# A nanobody against a TetR family regulator

The target is a TetR family transcriptional regulator from Paracoccaceae, possibly just one domain: MSRPRSVPDAKVMSVVRKLLASGGERAASFAAVSQAAGLAGSSLVQRYGSRQGMVRAALVDGWSDLMARTEAAAGAAPRGAKGGTGFLKQLERGGGDLIALLAPRQRDPALRDLAEGWRARVEAELALRIGTGEGQKPARARDAATLAFAAWLGRLLWQQAGPGGATGLKLKTIVRGRG

The starting binder is a 126-residue nanobody: QVQLQESGGGLVAAGGSLRLSCAASGNIFNFGVTGWYRQAPGKERELVASILSKYFTNYADSVKGRFTISRDNAKNTVYLAMASLKPEDTAVYYCAAGNLGSGSWKRLSPSDYQYWGQGTQVTVSS

Computed backbone of the complex, before any changes:
């Protein structure tokens, strides 16, 4: 019977993502992660194979966590446009490092697949709520959801651009398309 | 090195259920891709389902809604729950695993996986 790991994988993954967010991909060296997580570099190699493997594992873990939070937000949000607004509001509260998860996907097809899966899930949950509350046909609800997701993502980008970046586009407008 | 061992195959009547298990000797399931493939006599090996995490799964059209892939990372085990089985599901089922490379995990072919199990026979009688 093997011993439990002294530093859980979840702790290491969180440390790696924090380093990525603060200093980019090059900040997440074995040395930096070893220092921050309190785990020897040889143990990191044993667990994750390579620095690139460790970074990719942390990003996969981050997408899995985001999907779990997306499911929770959907479970708490009723049908209809008000539910769609509430869904996005709840997801914003839990989606703090979304930009950090998205940026690496441009050069990593596997991470792109994960991001696409997450986008598809958010759009499906929005379409369900837009279609029910607006009386739209399924195809139009899907189109509206695609637009809403894009607008919502843009809203998040501006919120993270600085103190004055959070104005103008309300969640209600995003979901309903006109206010 | 990772070794994979399937279990849970057998003979079952049409409409019945089986649950296949694939146990790994190494720490492969935390951050790699695992798939179930099957090969019927005289046919090429084909994808049944693949999994990267609880939230990222992929299924062949012929099994969607009937089969469920899942993973227990603590036990280094991946499962295939098969329901509403049909005679055309008769095949040897193989577990495969690979490290997540630079390609799309949904588009992996059998040649992209580094590790394969020995296979377990599933026979669905009419």
């Amino acid at each position: 019977m093997s011993r439990p790991r002294s530093v859980p994988d979840a702790k290491v993954m969180s440390v790696v993502r924090k380093l990525l967010a603060s200093g980019g991909e090059r900040a997440a060296s074995f040395a930096a992660v070893s220092q921050a997580a309190g785990l020897a570099g040889s143990s990191l190699v044993q667990r994750y194979g390579s620095r690139q493997g460790m970074v990719r594992a942390a990003l996969v873990d981050g997408w899995s966590d985001l999907m779990a939070r997306t499911e929770a937000a959907a479970g708490a949000a009723p049908r209809g446009a008000k539910g769609g607004t509430g869904f996005l509001k709840q997801l914003e509260r839990g989606g703090g490092d979304l930009i950090a998860l998205l940026a690496p996907r441009q050069r990593d097809p596997a991470l792109r697949d994960l991001a696409e899966g997450w986008r598809a899930r958010v759009e499906a949950e929005l379409a369900l709520r837009i279609g029910t509350g607006e009386g739209q046909k399924p195809a139009r609800a899907r189109d509206a959801a695609t637009l809403a997701f894009a607008a919502w993502l843009g809203r998040l980008l501006w919120q993270q651009a600085g103190p004055g970046g959070a104005t103008g586009l309300k969640l209600k407008t995003i979901v309903r398309g006109r206010g | 090195q990772v070794q994979l061992q399937e279990s849970g195959g057998g003979l079952v009547a049409a409409g019945g259920s089986l649950r296949l298990s694939c146990a790994a000797s190494g720490n492969i399931f935390n951050f790699g891709v695992t798939g179930w493939y099957r090969q019927a006599p005289g046919k090429e090996r084909e994808l049944v389902a693949s999994i990267l995490s609880k939230y990222f799964t992929n299924y062949a059209d012929s099994v969607k809604g009937r089969f469920t892939i899942s993973r227990d990372n603590a036990k280094n085990t991946v499962y295939l729950a098969m329901a509403s089985l049909k005679p055309e599901d008769t095949a040897v089922y193989y577990c495969a695993a690979g490290n997540l490379g630079s390609g799309s995990w949904k588009r992996l072919s059998p040649s992209d996986y580094q590790y394969w199990g020995q296979g377990t026979q599933v026979t669905v009688s009419s």

Both chains are numbered sequentially, without antibody numbering. The site is almost entirely helical. The binder's CDR1 sits by target D9 and Y48, CDR2 lies along the target stretch from W63 to E71 and against L114, and CDR3 reaches target R56, A110 and D113.

Every structure and outcome here is computed, not measured. Each step makes substitutions in the reference, the best design so far.

## CDR2 and CDR3 around target L114 and A110

Incorporating L52F in CDR2 and S102N in CDR3 is predicted to reduce affinity. Binder L52 packs against target L114, while S102 only grazes target P109. The variant cannot be placed reliably, so its contacts are unknown. A rigid ring may fit poorly where leucine sits, though S102N could contribute.

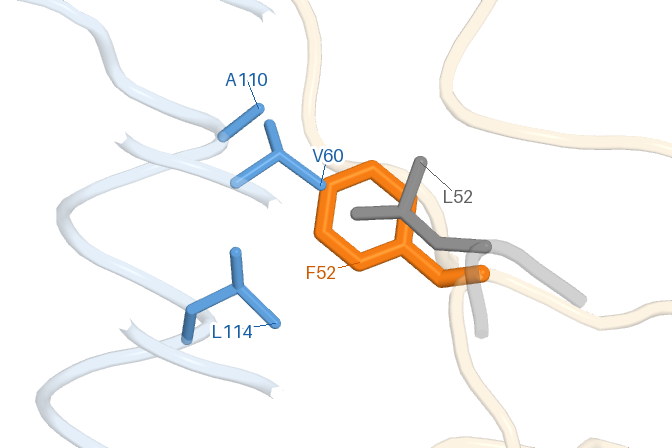
L52F near target V60, A110 and L114, with the old side chain gray, the new one orange and the target's residues blue. The close-ups each come from a single predicted structure, whose polar contacts are dashed; the text counts only contacts that most of the models share.

With L100Y and G103N in CDR3, the binder appears to match the reference in predicted affinity. Y100 rests on target R56 and A110 as leucine does, but lacks the backbone hydrogen bond to R56. Position 103 skims target P109 and A110 either way. There seems to be room for larger residues here, with no reward, and the reference stays.

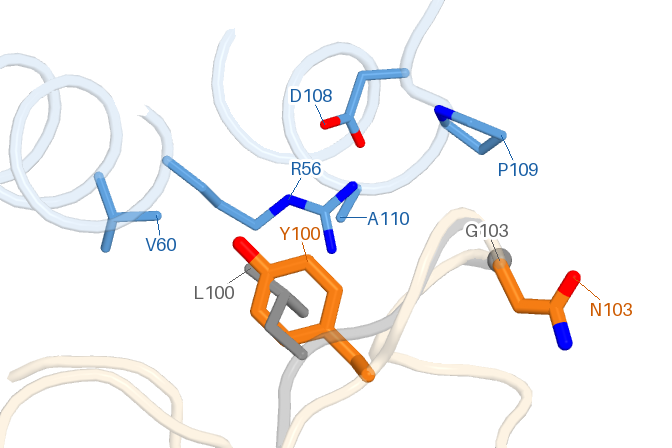
L100Y and G103N beside target R56, P109 and A110.

Should the binder carry L52T and F56Y in CDR2 with G103S and S104R in CDR3, its predicted affinity falls sharply. No dependable pose emerges. In the reference, binder L52 and F56 share target L114, F56 also meets target W63 and M67, and S104 hydrogen-bonds to target D113. Adding hydroxyls to that hydrophobic cluster could be costly, but no single substitution can be blamed.

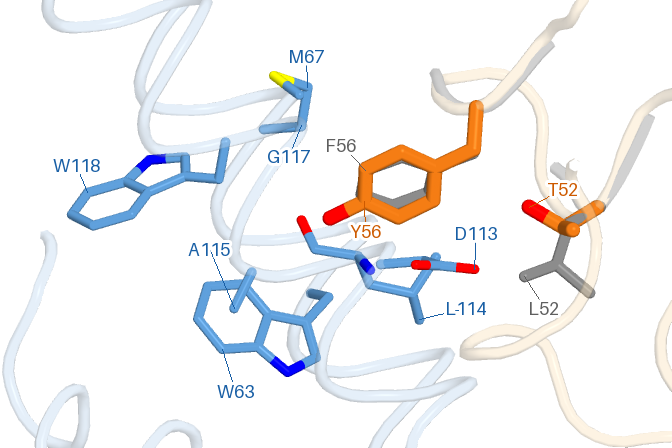
F56Y and L52T laid onto the reference pose, near target W63, M67 and L114.

## CDR1 at target D9, R47 and Y48

After F31I in CDR1 and S102T in CDR3, the binder is expected to bind about as well as before. F31 lies against target M13, Y48 and A57, whereas I31 finds no lasting partner. T102, like serine, just brushes target P109. The ring looks dispensable despite its packing, but the reference is unchanged.

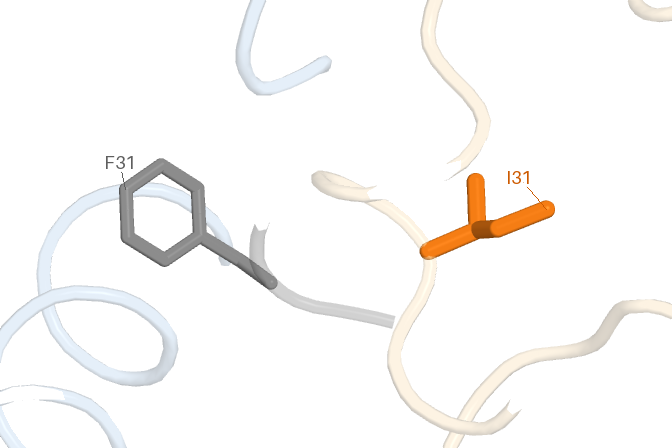
F31I with the old binder laid onto the new pose, where no target residue is close enough to draw.

The complex with the N30R, F31I variant is predicted to be tighter than the reference. Binder N30 offers a hydrogen bond to target D9. R30 forms a salt bridge there and packs along target D9, R47 and Y48, despite the nearby positive charge of R47. I31 touches target Y48, and binder N27 and F56 gain packing on target R47 and S64, respectively. Since F31I was neutral alongside S102T, arginine is the likelier source of the gain. This variant becomes the reference.

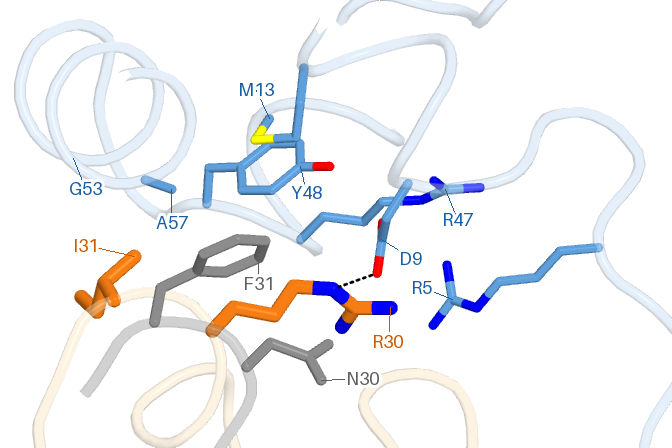
N30R and F31I among target D9, M13, R47 and Y48.

If the binder takes on R30K and I31K, its modelled engagement with the target is impaired. K30 keeps the salt bridge to target D9 but loses arginine's packing. K31 trades target Y48 for a hydrogen bond to the R47 backbone. Binder N27 also leaves target R47, although W105 gains packing on target D113 and L114. Charge alone seems insufficient in this loop, and arginine's flat guanidinium may supply surface that lysine lacks.

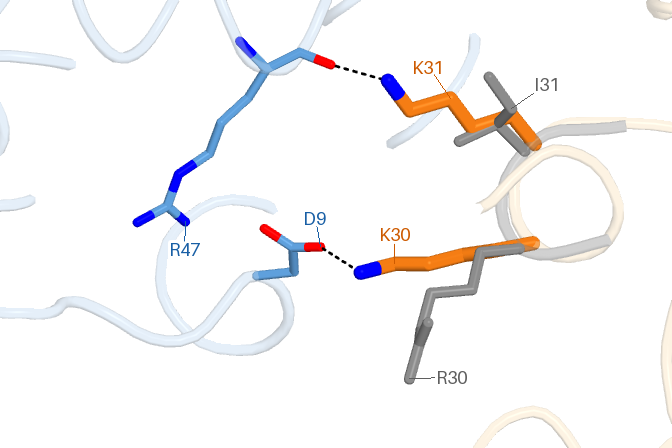
R30K and I31K by target D9 and R47, with the old binder laid onto the new pose.

## CDR2 along the target S64 helix, with the flanking loops

Incorporating I31T in CDR1 and S53Y in CDR2 is expected to reduce affinity greatly. The reference has I31 on target Y48 and S53 hydrogen-bonded to target S64, while the variant has no trustworthy placement. Tyrosine may be too bulky so close to the helix, though its effect cannot be separated from that of I31T.

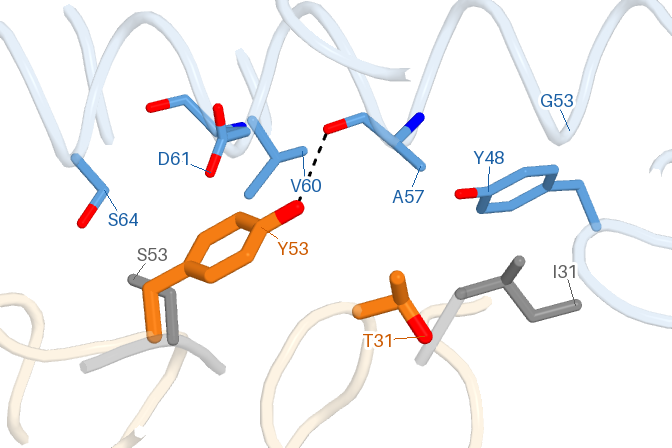
S53Y and I31T near target Y48, V60, D61 and S64.

With Y55Q and F56D in CDR2, the binder is predicted to underperform the reference badly. Binder Y55 covers target S64, M67, A68 and E71, with a backbone hydrogen bond to S64, and F56 packs against target W63, S64 and L114. The variant's position is uncertain. Removing both rings and bringing a carboxylate to a largely nonpolar patch would plausibly undo this part of the interface.

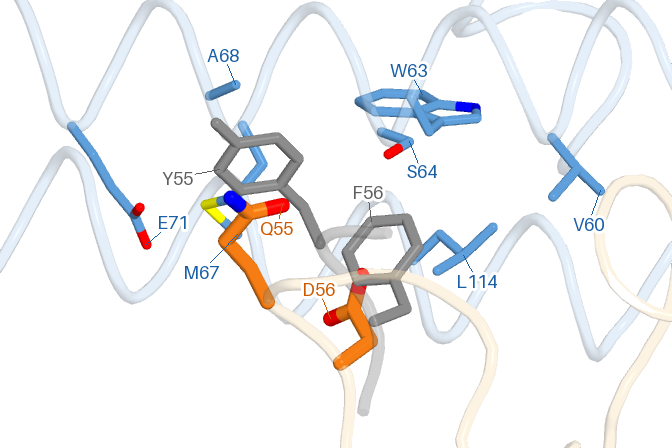
Y55Q and F56D facing target W63, S64, M67, E71 and L114.

Should the binder carry R30N in CDR1, K54R in CDR2, and G101S and W105F in CDR3, its modelled affinity drops. N30 touches target Y48 and hydrogen-bonds to the R47 backbone, but the D9 salt bridge is gone. R54 loses a faint contact with target S64, S101 grazes target R56 but no longer A110, and F105 still hydrogen-bonds to target D113, through its backbone. Losing arginine 30 is my leading suspect, though it is not isolated.

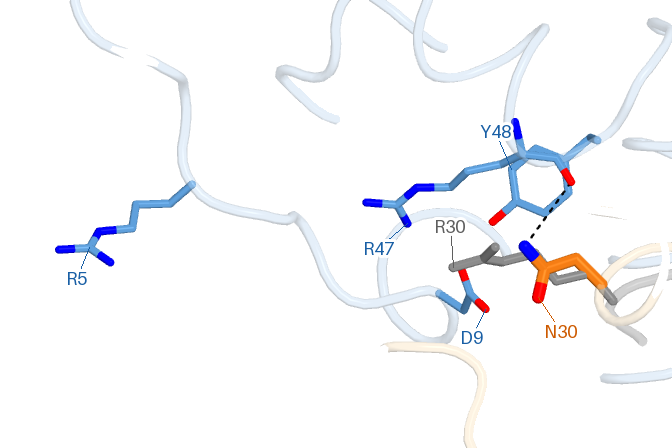
R30N beside target D9, R47 and Y48.

After R30S in CDR1 and F56L in CDR2, the binder is predicted to bind far more loosely, and no convincing complex is found. Serine cannot replace arginine's charge at target D9 or its reach to R47 and Y48. Leucine remains hydrophobic but offers target W63 and L114 no aromatic face. Either loss could matter.

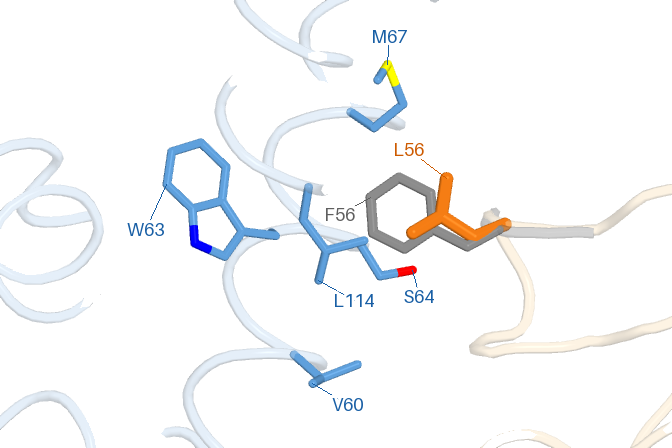
F56L laid onto the reference pose, near target W63, M67 and L114.

The variant with Y55I in CDR2 and L100R in CDR3 is computed to bind less tightly than the reference. I55 retains target S64, M67 and A68, but loses E71 and the backbone hydrogen bond. R100 gives up leucine's hold on target R56 and A110, perhaps because it is repelled by R56. That would fit the earlier tolerance of uncharged tyrosine.

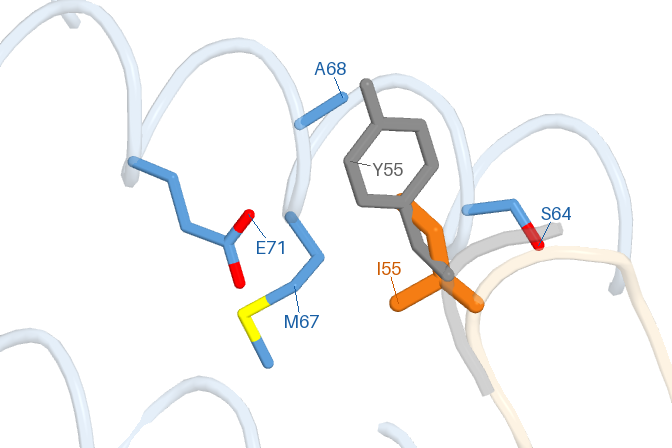
Y55I along target S64, M67, A68 and E71.

If the binder takes on L52P in CDR2 and G103P in CDR3, its engagement is expected to be severely impaired. Binder L52 now rests on target V60 and L114, while G103 has no regular partner. The variant yields no reliable pose. Proline would shorten the hydrophobic side chain at 52 and could distort either loop's backbone.

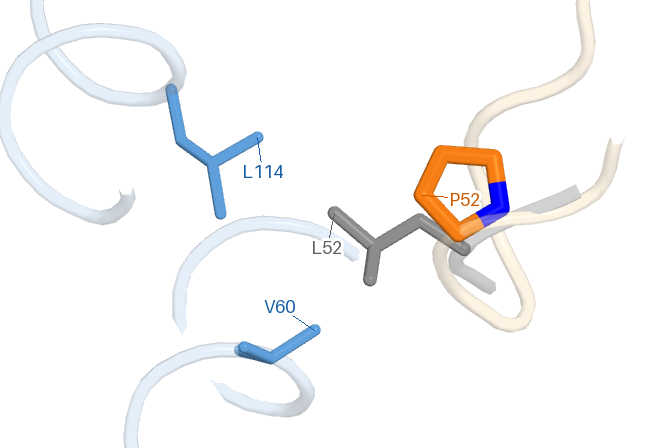
L52P laid onto the reference pose, by target V60 and L114.

Incorporating R30E and I31S in CDR1, L52S in CDR2 and G103S in CDR3 is predicted to cut affinity steeply. The binder cannot be positioned with confidence. Glutamate would face the like charge of target D9, and the serines at 31 and 52 would remove nonpolar surface from target Y48, V60 and L114. These liabilities cannot be ranked.

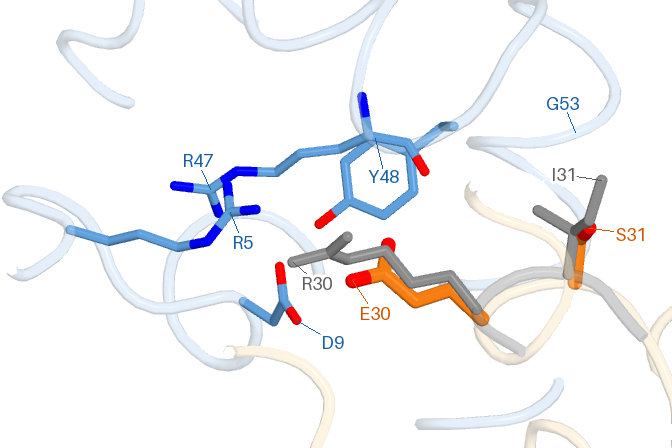
R30E and I31S laid onto the reference pose, near target D9, R47 and Y48.

With Y55F in CDR2 and G101S in CDR3, the binder appears to trail the reference in predicted affinity. F55 keeps the backbone hydrogen bond and the packing on target S64, M67 and A68 but, like isoleucine, misses E71. S101 loses glycine's light touch on target R56 and A110. Tyrosine's hydroxyl may provide useful reach, although G101S appeared in an earlier setback too.

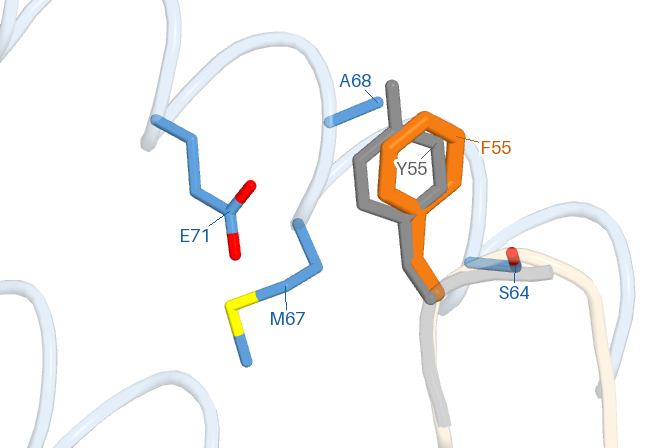
Y55F against target S64, M67, A68 and E71.

## The outer loops and the interface rim

Should the binder carry R30W in CDR1 with L100N, G103N and S104E in CDR3, its expected affinity falls a long way. No credible pose results. Tryptophan cannot form the salt bridge to target D9, asparagine at 100 offers less nonpolar surface to target R56 and A110, and glutamate at 104 would approach the acidic target D113. G103N, tolerated earlier, is the least suspect.

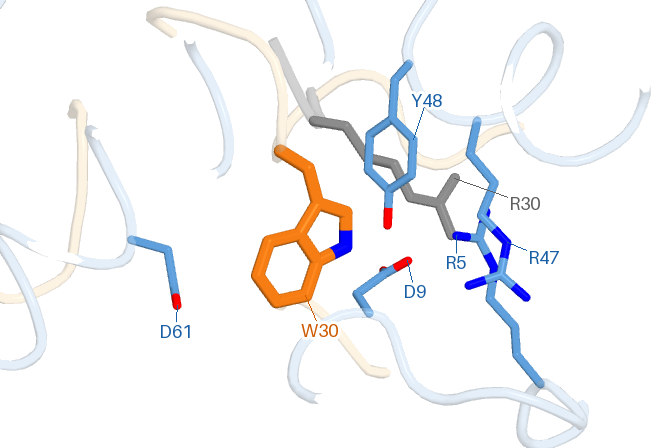
R30W near target D9, R47 and Y48.

After F29L in CDR1 and K54P in CDR2, the binder is predicted to bind more tightly. Position 29 has no sustained target contact in either form, and P54 grazes target S64 just as lysine does, so the contacts do not explain the gain. Proline may stiffen the turn between binder S53 and Y55. Both substitutions enter the reference.

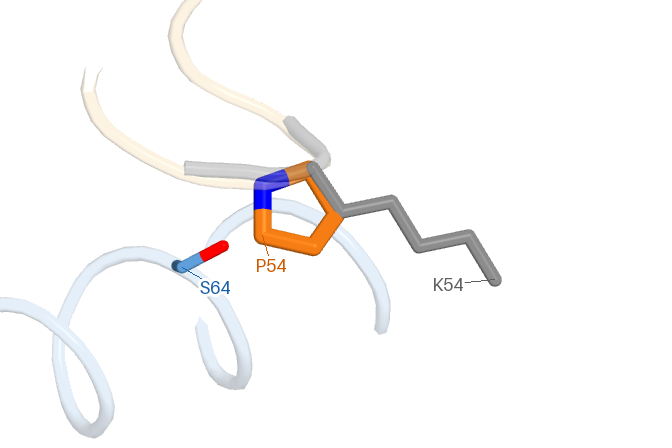
K54P next to target S64.

The variant with S53T and N58L in CDR2 and N99P and G101N in CDR3 is computed to bind more tightly than the reference. T53 keeps the hydrogen bond to target S64 and adds packing there, a modest enlargement compared with the earlier tyrosine. Positions 58 and 99 stay off the target. N101 only brushes target R56, losing the backbone hydrogen bond that G101 makes in this reference, and binder Y55 loses its own to target S64. Threonine's methyl or a stiffer CDR3 may outweigh those losses, but neither is tested alone. All four substitutions are kept.

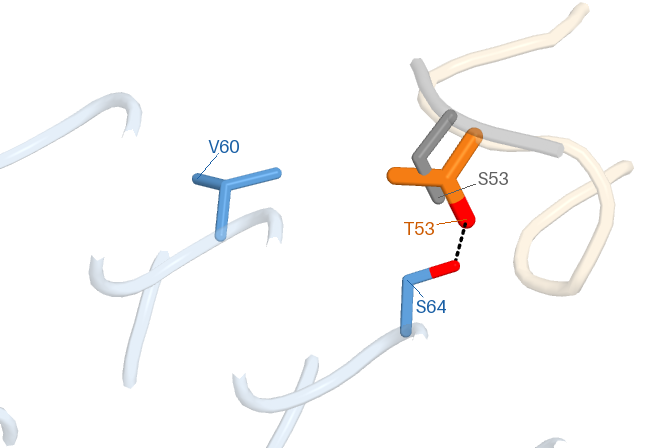
S53T beside target V60 and S64.

## What the target asks of a binder

The best design carries F29L, N30R, F31I, S53T, K54P, N58L, N99P and G101N. It is predicted to bind far better than the start, with moderate confidence in the modelled interface: QVQLQESGGGLVAAGGSLRLSCAASGNILRIGVTGWYRQAPGKERELVASILTPYFTLYADSVKGRFTISRDNAKNTVYLAMASLKPEDTAVYYCAAGPLNSGSWKRLSPSDYQYWGQGTQVTVSS

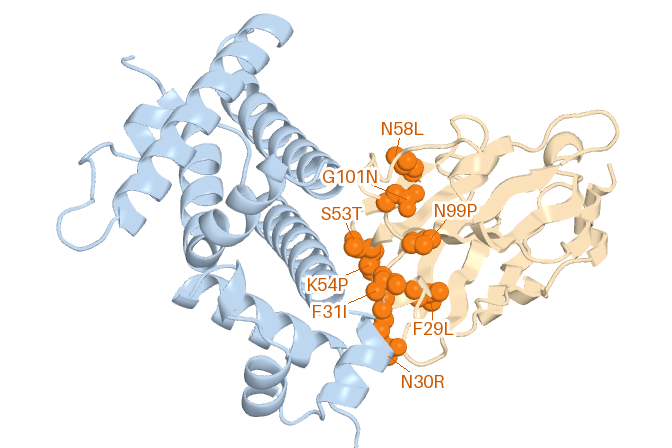
The whole final complex, with the target pale blue, the binder pale orange and the side chains that differ from the start as orange spheres.

Most of the following is inferred from combined substitutions. In CDR1, the predictions favor arginine at 30, which pairs with target D9 while lying against R47 and Y48. Isoleucine at 31 suffices for target Y48.

In CDR2 they favor leucine at 52 for target V60 and L114, and a small hydroxyl side chain at 53 for target S64. Tyrosine at 55 spans target M67 to E71, and phenylalanine at 56 sits among target W63, M67 and L114. Every variant altering 52, 55 or 56 fares worse.

In CDR3 they favor an uncharged, bulky residue at 100, leucine or tyrosine, against target R56 and A110. Binder S104 hydrogen-bonds to target D113, and W105 packs on target L114.

The predictions argue against polar replacements in the hydrophobic cluster, bulk at 53, and charges matching target D9, R56 or D113. Proline appears in improved designs at 54 and 99, where the binder makes little or no contact, but the pair at 52 and 103 fares badly.